The target was a histidine kinase from Pseudomonadota, possibly a single domain of it.

Target sequence: MQTIQDIMTRDVQTISPQETVQRAAQLMDELNVGAIPVLDGEQLVGMITDRDITVRSVAAGQNPVTTKVNEVMSIDVRTCTPNQSVDEVLAQMGDVQIRRIPVLDEASKVIGIVSLGDVATKHSADVDRTLDEISTPSEPDRSTQQ

Starting minibinder, 94 residues: SKQDRVNAVKDRMVALLRAYGFPQKAAIIERLIYIVKDMDRESAVRVAKQNFADIARTLRREIDALVGPGNPEYDAQYERALDYMREIIEILEQ

Here is the predicted structure of the unmutated complex.
Amino acid sequence: MQTIQDIMTRDVQTISPQETVQRAAQLMDELNVGAIPVLDGEQLVGMITDRDITVRSVAAGQNPVTTKVNEVMSIDVRTCTPNQSVDEVLAQMGDVQIRRIPVLDEASKVIGIVSLGDVATKHSADVDRTLDEISTPSEPDRSTQQ
Amino acid sequence: SKQDRVNAVKDRMVALLRAYGFPQKAAIIERLIYIVKDMDRESAVRVAKQNFADIARTLRREIDALVGPGNPEYDAQYERALDYMREIIEILEQ
Repeated sequence: MQTIQDIMTRDVQTISPQETVQRAAQLMDELNVGAIPVLDGEQLVGMITDRDITVRSVAAGQNPVTTKVNEVMSIDVRTCTPNQSVDEVLAQMGDVQIRRIPVLDEASKVIGIVSLGDVATKHSADVDRTLDEISTPSEPDRSTQQ
Repeated sequence: SKQDRVNAVKDRMVALLRAYGFPQKAAIIERLIYIVKDMDRESAVRVAKQNFADIARTLRREIDALVGPGNPEYDAQYERALDYMREIIEILEQ
């Protein structure tokens, strides 16, 4: 049974809640990710996503140069532990439609991050089910309806 | 003070969430109130509303996963949590 510590990315890039939305977007571009953990010191305080920026900041006409990450971020962050099974965490990611989940140790410090890409190298069949759950209806077939 | 009133309501909501088996949600509520306390009024209200909406949505889902949809006791506690959220917003708007 694989655990999260076996597949997680250990070099986690993060952003401060006092940094700008523009900086968050630049990091997403540089790292080719859609979500970045937000740390205040060593404490995980949120997650900023490209959806947060689009829906909460751009749609509201905010200036990305002056708007702070803590005004836009999602505070209700799903996390996991290094000892959890990959299958358990994959199901959780599908249920809440998230693509990246931070890994916390017993002291609640961020020690890693897991993406669907990390899982795909280890659990291709389970990833297919999770991708279906995370993908909002983009299929042309309307039988399941919106 | 205004902050003391916010903290009093937050403490009751945190106690409710812990008593009904949602200590992680309680911790998230504490973090949210800590974050907005240093914001101006407009920002504090907006940020609190945005995150309360997220918290309410995920709490609904977690309750349903724990006890099934339609449990009268948990539905009542969910509504009480929403009332605390509304009360905090009202205080922040002052």

All structures and binding effects described here were predicted by computation, and none was measured.

Round 1 tried D54S in helix 3 of the binder, where Asp54 formed a salt bridge with the target's Arg56. The predicted effect was neutral, and the starting design remained the baseline. Ser54 only grazed target Arg56 and Asp76, suggesting that the bridge was dispensable in this setting.

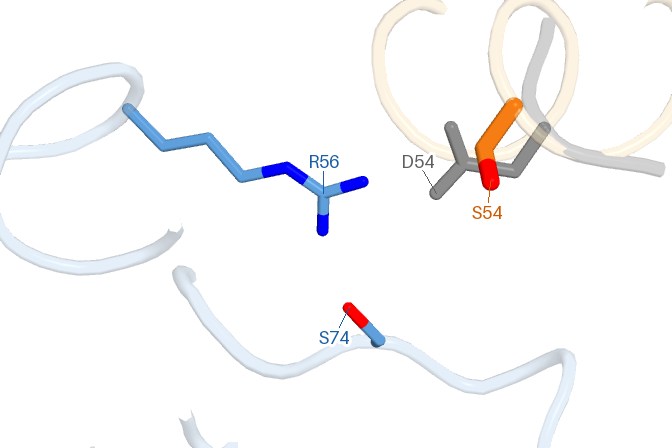
D54S near target Arg56 and Ser74, with the old side chain in gray, the new one in orange and target residues in blue. Dashes in these pictures mark polar contacts in a single prediction; a bond that most other predictions lack is treated as absent in the text.

Round 2 paired I35K in helix 2 with V47M in helix 3. Ile35 had lightly touched target Asn70, Met73 and Ile75, and Val47 had rested against target Glu71. The calculation strongly disfavored the pair, which was dropped. No reliable bound arrangement emerged. A charge beside hydrophobic target residues or crowding by the longer methionine could have been responsible.

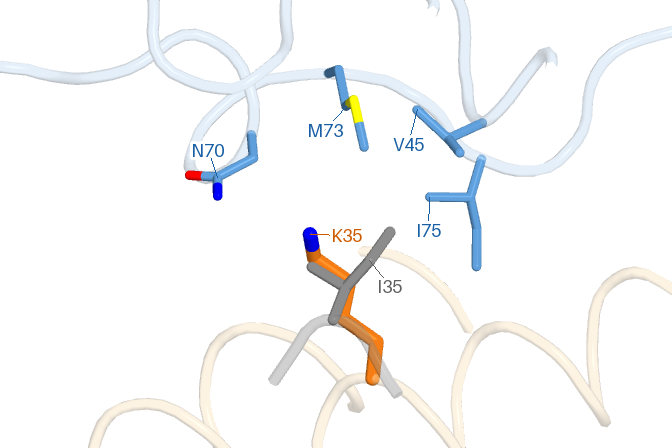
I35K with target Val45, Asn70, Met73 and Ile75.

Round 3 shortened two helix 2 side chains with I29V and I35V. Ile29 had no lasting target contact, while Ile35 brushed target Asn70, Met73 and Ile75. The variant was expected to be a stronger binder and became the baseline. Val29 stayed off the interface, but Val35 settled against target Met73 and Ile75. Binder Tyr34 gained a hydrogen bond to target Asp40, and binder Arg31 replaced Asn51 in bonding to the target's Ile75 backbone. The smaller residue at 35 may have allowed a closer fit, although neither swap was tested alone.

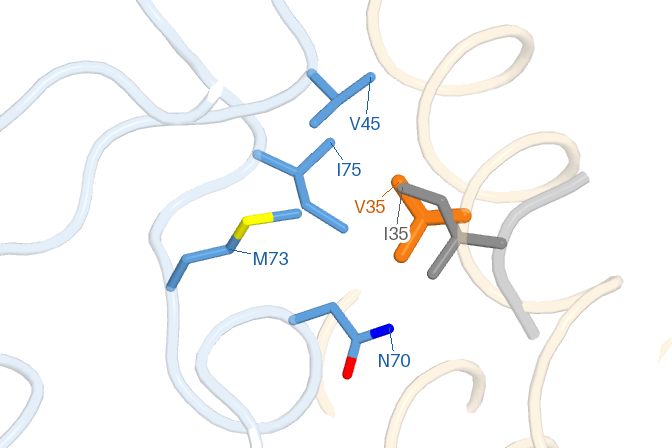
I35V beside target Val45, Asn70, Met73 and Ile75.

Round 4 combined L32A in helix 2 with M39T in the following loop. Leu32 had leaned on target Ile75, and Met39 on target Asn70. The swaps were expected to hurt and were not kept. Ala32 scarcely reached Ile75, Thr39 had no steady partner, and the binder shifted, breaking its Tyr34 bond to target Asp40. The shorter side chains probably removed packing that had positioned the binder.

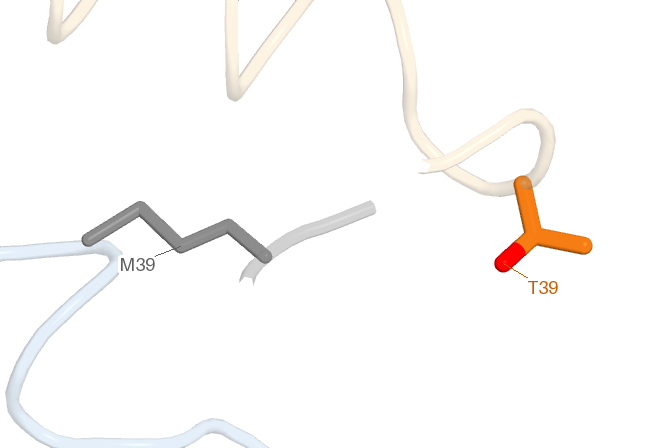
M39T, with the old binder laid onto the new pose and no target residue close enough to draw.

Round 5 introduced R31M in helix 2 and S43T in helix 3. Arg31 had contacted target Val45 and Ile75 and bonded to the latter's backbone, while Ser43 just reached target Glu71. The calculation favored the pair, and both were carried forward. Met31 lay across target Gln43, Val45 and Ile75, and Thr43 fitted against Glu71. Binder Gln50 gained a hydrogen bond to the Glu71 backbone, and binder Lys25 a salt bridge to target Asp76. Better packing at either site could have explained the gain.

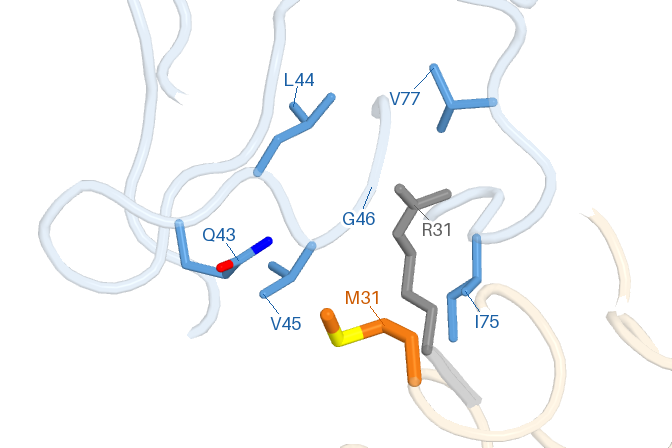
R31M among target Gln43, Val45, Ile75 and their neighbors.

Round 6 applied the reversal M31R, replacing the methionine that covered target Gln43, Val45 and Ile75. Predicted affinity was about the same, so Met31 stayed. Arg31 again touched Val45 and Ile75 and bonded to the Ile75 backbone. Either long side chain seemed adequate, which pointed to S43T as the main contributor in round 5.

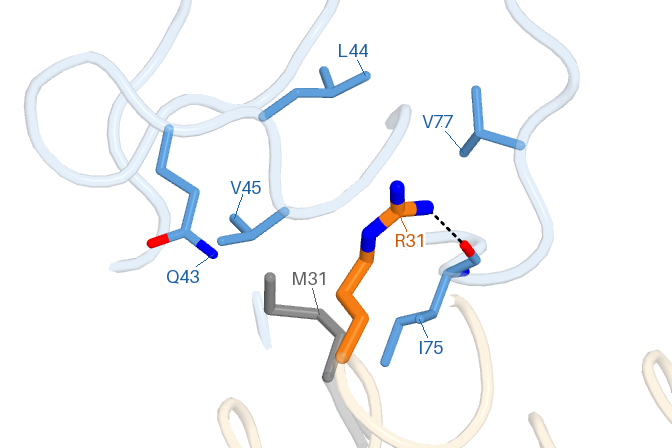
M31R with target Gln43, Leu44, Val45, Ile75 and Val77.

Round 7 tested M31V and V47H. Met31 had spanned target Gln43, Val45 and Ile75, and Val47 had sat against target Glu71. This variant was expected to be a much weaker binder and was set aside. It could not be placed on the target with confidence. Valine may have lacked the reach needed at 31, or histidine may have been too bulky at 47.

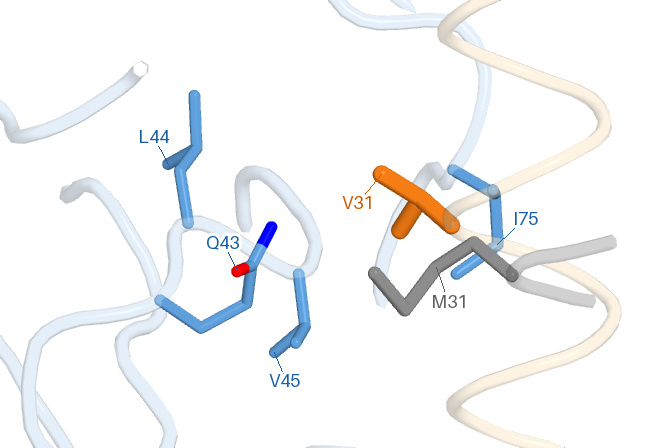
M31V near target Gln43, Leu44, Val45 and Ile75.

Round 8 made the swaps M39H and Q50D. Met39 had touched target Asn70, while Gln50 in helix 3 lay against target Arg56 and bonded to the backbone of target Glu71. The predicted effect was strongly negative, and the baseline held. His39 and Asp50 kept their packing partners, but the backbone bond disappeared. Aspartate cannot donate that bond and would bring negative charge near Glu71, a plausible cause that could not be separated from the loop swap.

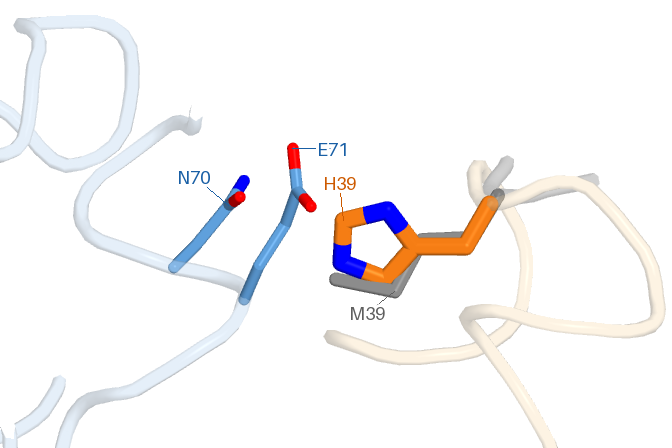
M39H beside target Asn70 and Glu71.

Round 9 used D54N to turn the aspartate paired with target Arg56 into an amide. The swap was expected to reduce affinity sharply and was discarded. Asn54 made only glancing contact with target Arg56 and Asp76. Serine had also given up the salt bridge, without a predicted cost, so the contacts alone did not explain this result. The changed baseline may have mattered.

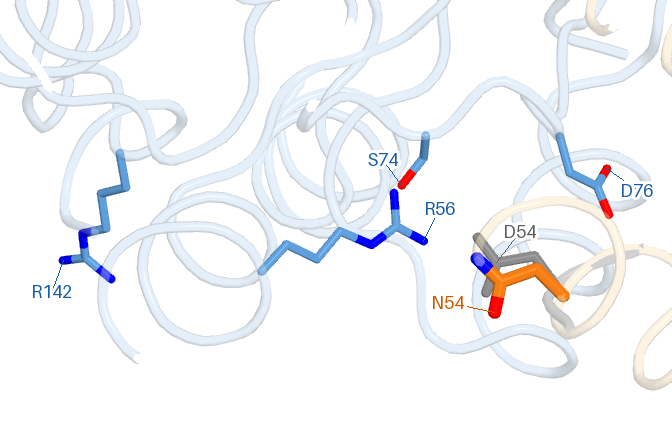
D54N with target Arg56, Ser74, Asp76 and Arg142.

Round 10 altered helix 3 with Q50Y and R57E. Gln50 had engaged target Arg56 and the Glu71 backbone, whereas Arg57 had no consistent partner. The calculation showed no clear preference, and neither swap was retained. Tyr50 lay against Arg56 and bonded to that residue's backbone, while Glu57 remained free. One backbone hydrogen bond may simply have stood in for another.

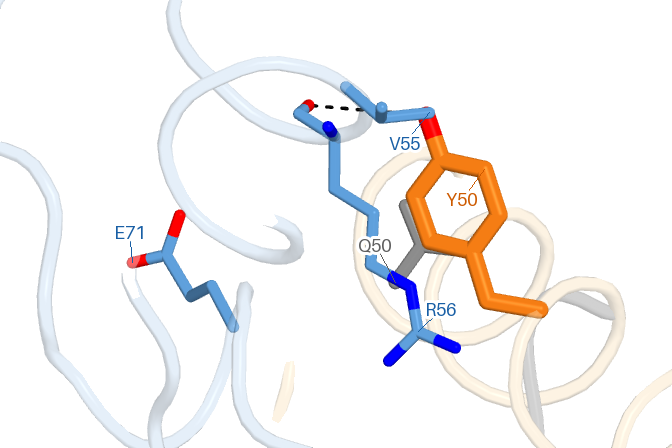
Q50Y near target Val55, Arg56 and Glu71.

Round 11 examined N51E in helix 3, where Asn51 touched target Ile75 and hydrogen-bonded to its backbone. The swap was heavily disfavored by the calculation and left out. Glu51 gained a salt bridge with target Arg56 but lost the backbone bond, and binder Lys25 and Thr58 lost their polar links to target Asp76. The new charge pair apparently could not compensate for a looser hold on this target loop.

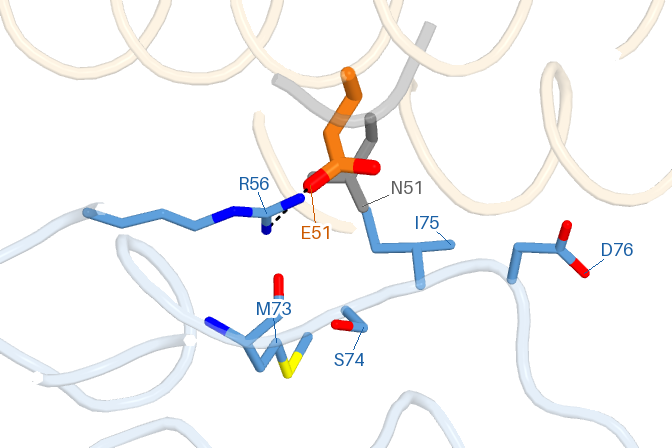
N51E with target Arg56, Met73, Ser74, Ile75 and Asp76.

Round 12 joined M31R to Q50E. Met31 had contacted target Gln43, Val45 and Ile75, and Gln50 had contacted target Arg56 and the Glu71 backbone. A weaker binder was predicted, leaving the baseline unchanged. Arg31 bonded to the Ile75 backbone, and Glu50 formed a salt bridge with Arg56 but lost the Glu71 bond. Binder Asn51 and Thr58 also lost their hydrogen bonds to the target. Because M31R alone had been neutral, Q50E was the likelier cause, perhaps because it removed a hydrogen bond donor.

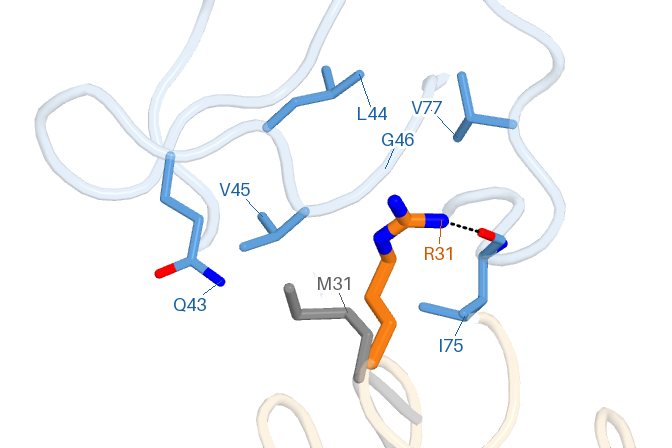
M31R beside target Gln43, Val45, Ile75 and nearby residues.

Round 13 brought together M39S in the loop and R46Q in helix 3. Met39 had rested on target Asn70, and Arg46 had formed a salt bridge with target Glu71. The pair was expected to hurt considerably and was not adopted. Ser39 made no stable contact, and Gln46 only skimmed target Gln62 and Glu71. The binder had probably lost its grip on this stretch of target helix, though each swap's share was unknown.

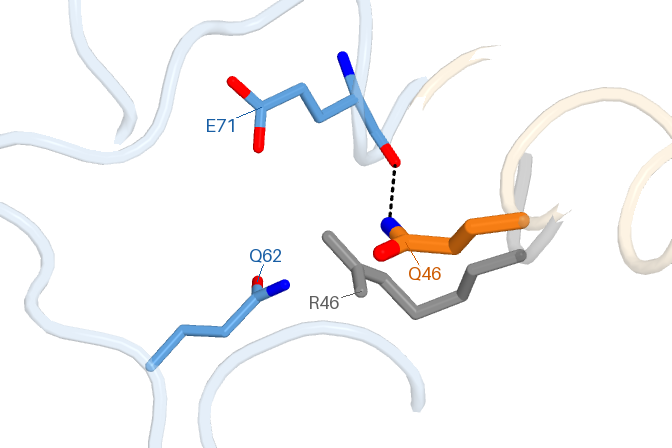
R46Q near target Gln62 and Glu71.

Round 14 tried I28M in helix 2 and E62D in helix 3. Ile28 had lain against target Ile75 and Asp76, and Glu62 had faintly touched target Arg78. Little change in affinity was expected, and the baseline stood. Met28 kept the same partners, Asp62 had none, and the salt bridge from binder Lys25 to Asp76 lapsed. Methionine seemed able to do much the same job as isoleucine here.

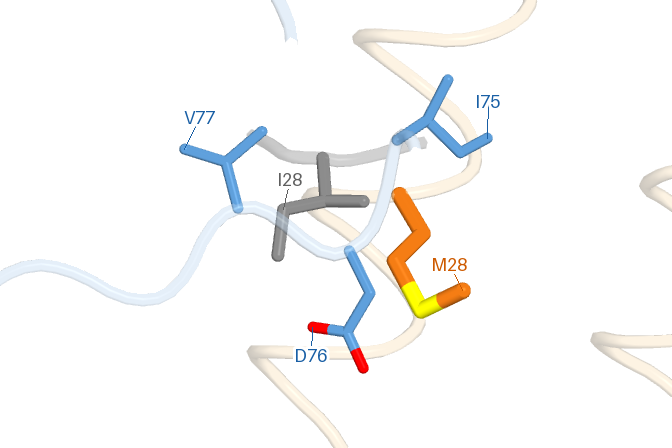
I28M with target Ile75, Asp76 and Val77.

Round 15 paired L32P with D54E. Leu32 had pressed against target Ile75, and Asp54 had bridged to target Arg56. The predicted effect was large and negative, so both were dropped. Glu54 kept the bridge and added bonds to the backbone of target Ile75 and Asp76. Pro32, however, lost touch with the target, and binder Met31 and Val35 lost some packing. Proline may have distorted helix 2 enough to outweigh the new bonds, but Glu54 was not assessed separately.

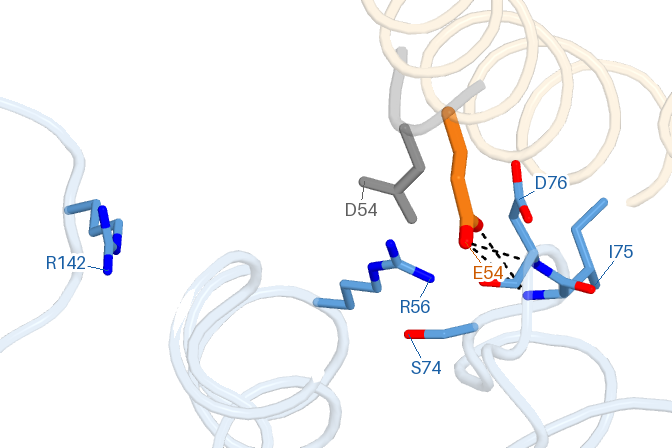
D54E among target Arg56, Ser74, Ile75, Asp76 and Arg142.

Round 16 tested I28S, replacing the isoleucine that sat against target Ile75 and Asp76. The swap was expected to enhance affinity and entered the baseline. Ser28 stayed close to Asp76 and hydrogen-bonded to it, while binder Lys25 now packed against the same aspartate. A like-charge approach between binder Arg61 and target Arg78 also disappeared. A small hydroxyl group probably suited the carboxylate better than the nonpolar isoleucine or methionine had.

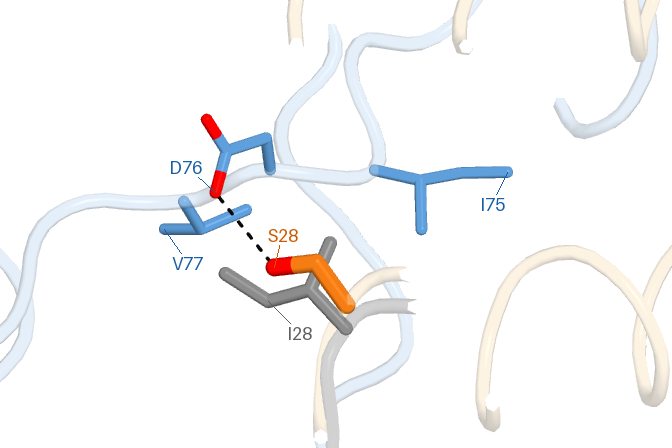
I28S beside target Ile75, Asp76 and Val77.

Round 17 followed with S28K, exchanging the serine that bonded to target Asp76. The calculation disfavored it, and Ser28 was kept. Lys28 touched target Asp76 and Val77 without forming a salt bridge, and binder Lys25 lost its packing against Asp76. Opposite charge was apparently not enough, perhaps because lysine was too long to place its amine where the hydroxyl had been.

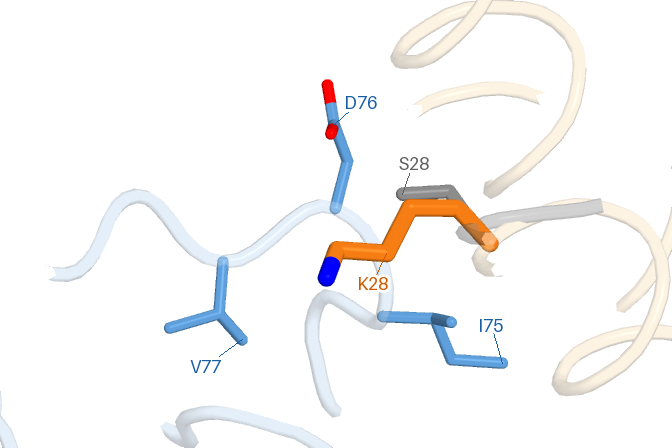
S28K near target Ile75, Asp76 and Val77.

Round 18 placed N51W and I55K in helix 3. Asn51 had touched target Ile75 and bonded to its backbone, and Ile55 had rested on target Asp76. A far weaker binder was expected, and the pair was discarded. The modelling gave no dependable complex from which to read contacts. Tryptophan may have been too large for the asparagine's site, although the lysine could also have contributed.

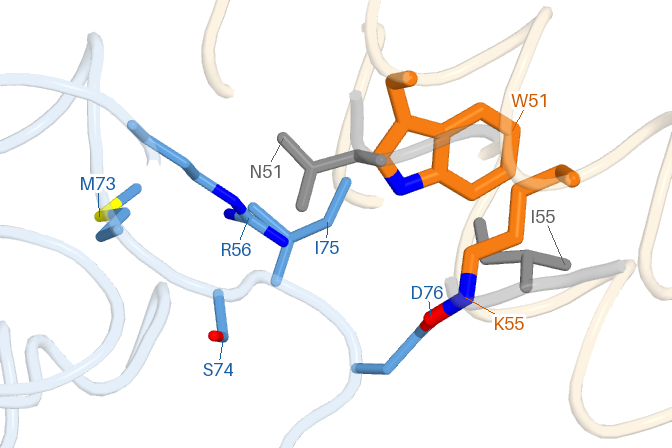
N51W and I55K with target Arg56, Met73, Ser74, Ile75 and Asp76.

Round 19 combined Y34R in helix 2 with Q77M in helix 4. Tyr34 had hydrogen-bonded to target Asp40, while binder Gln77 had no regular target contact. The swaps were expected neither to help nor to hurt and were not carried forward. Arg34 merely brushed target Gln43, and Met77 stayed out of contact, suggesting that the bond to Asp40 contributed little.

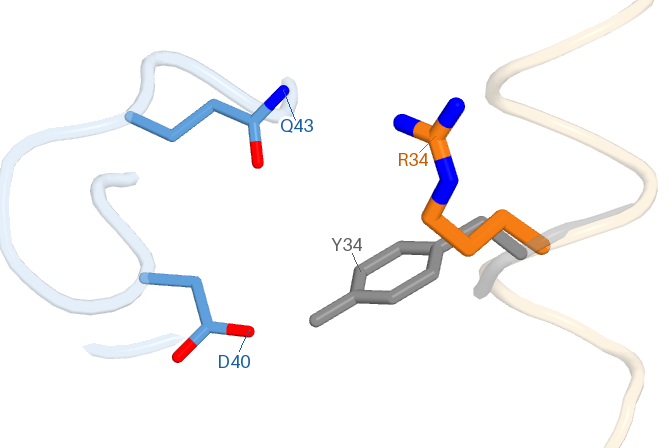
Y34R beside target Asp40 and Gln43.

The best design was the baseline from round 16, carrying I28S, I29V, R31M, I35V and S43T. It had a confidently modelled interface and was expected to be a much stronger binder than the start.

Final sequence: SKQDRVNAVKDRMVALLRAYGFPQKAASVEMLIYVVKDMDRETAVRVAKQNFADIARTLRREIDALVGPGNPEYDAQYERALDYMREIIEILEQ

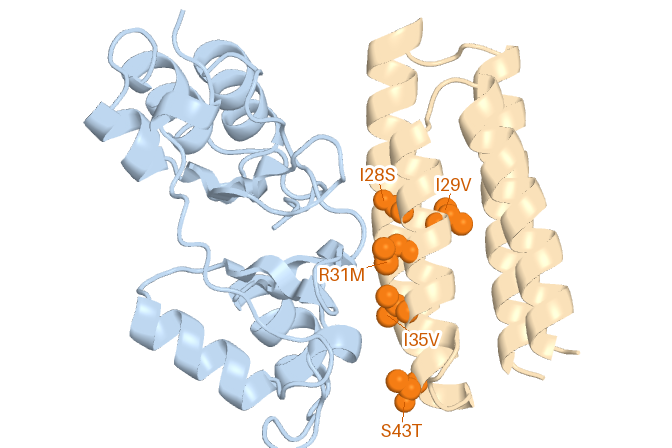
The whole final complex, with the target in pale blue, the binder in pale orange and side chains that differ from the start as orange spheres.

Overall, the predictions favored a binder that held the target's Met73 to Asp76 loop with helices 2 and 3. Target Ile75 was best served by nonpolar packing from binder Leu32 and Val35, together with a long side chain at 31, either methionine or arginine. Target Asp76 suited a small hydrogen bond donor at binder position 28, supported by Lys25, Ile55 and Thr58. Neutral donors were preferred for reaching the target backbone, with asparagine at 51 and glutamine or possibly tyrosine at 50. Around target Asn70 and Glu71, the favored binder residues were Met39, Thr43, Arg46 and the compact Val47, though their support came from paired swaps. Binder Asp54 remained the safest partner for target Arg56, while positions 34, 57, 62 and 77 appeared tolerant.

The predictions argued against acidic residues at binder positions 50 and 51, even when they formed a salt bridge, and against lysine at 28 and asparagine at 54. With less certainty about individual causes, they also disfavored alanine or proline at 32, lysine at 35, short side chains at 39, loss of the charge at 46, and extra bulk at 47 or 51.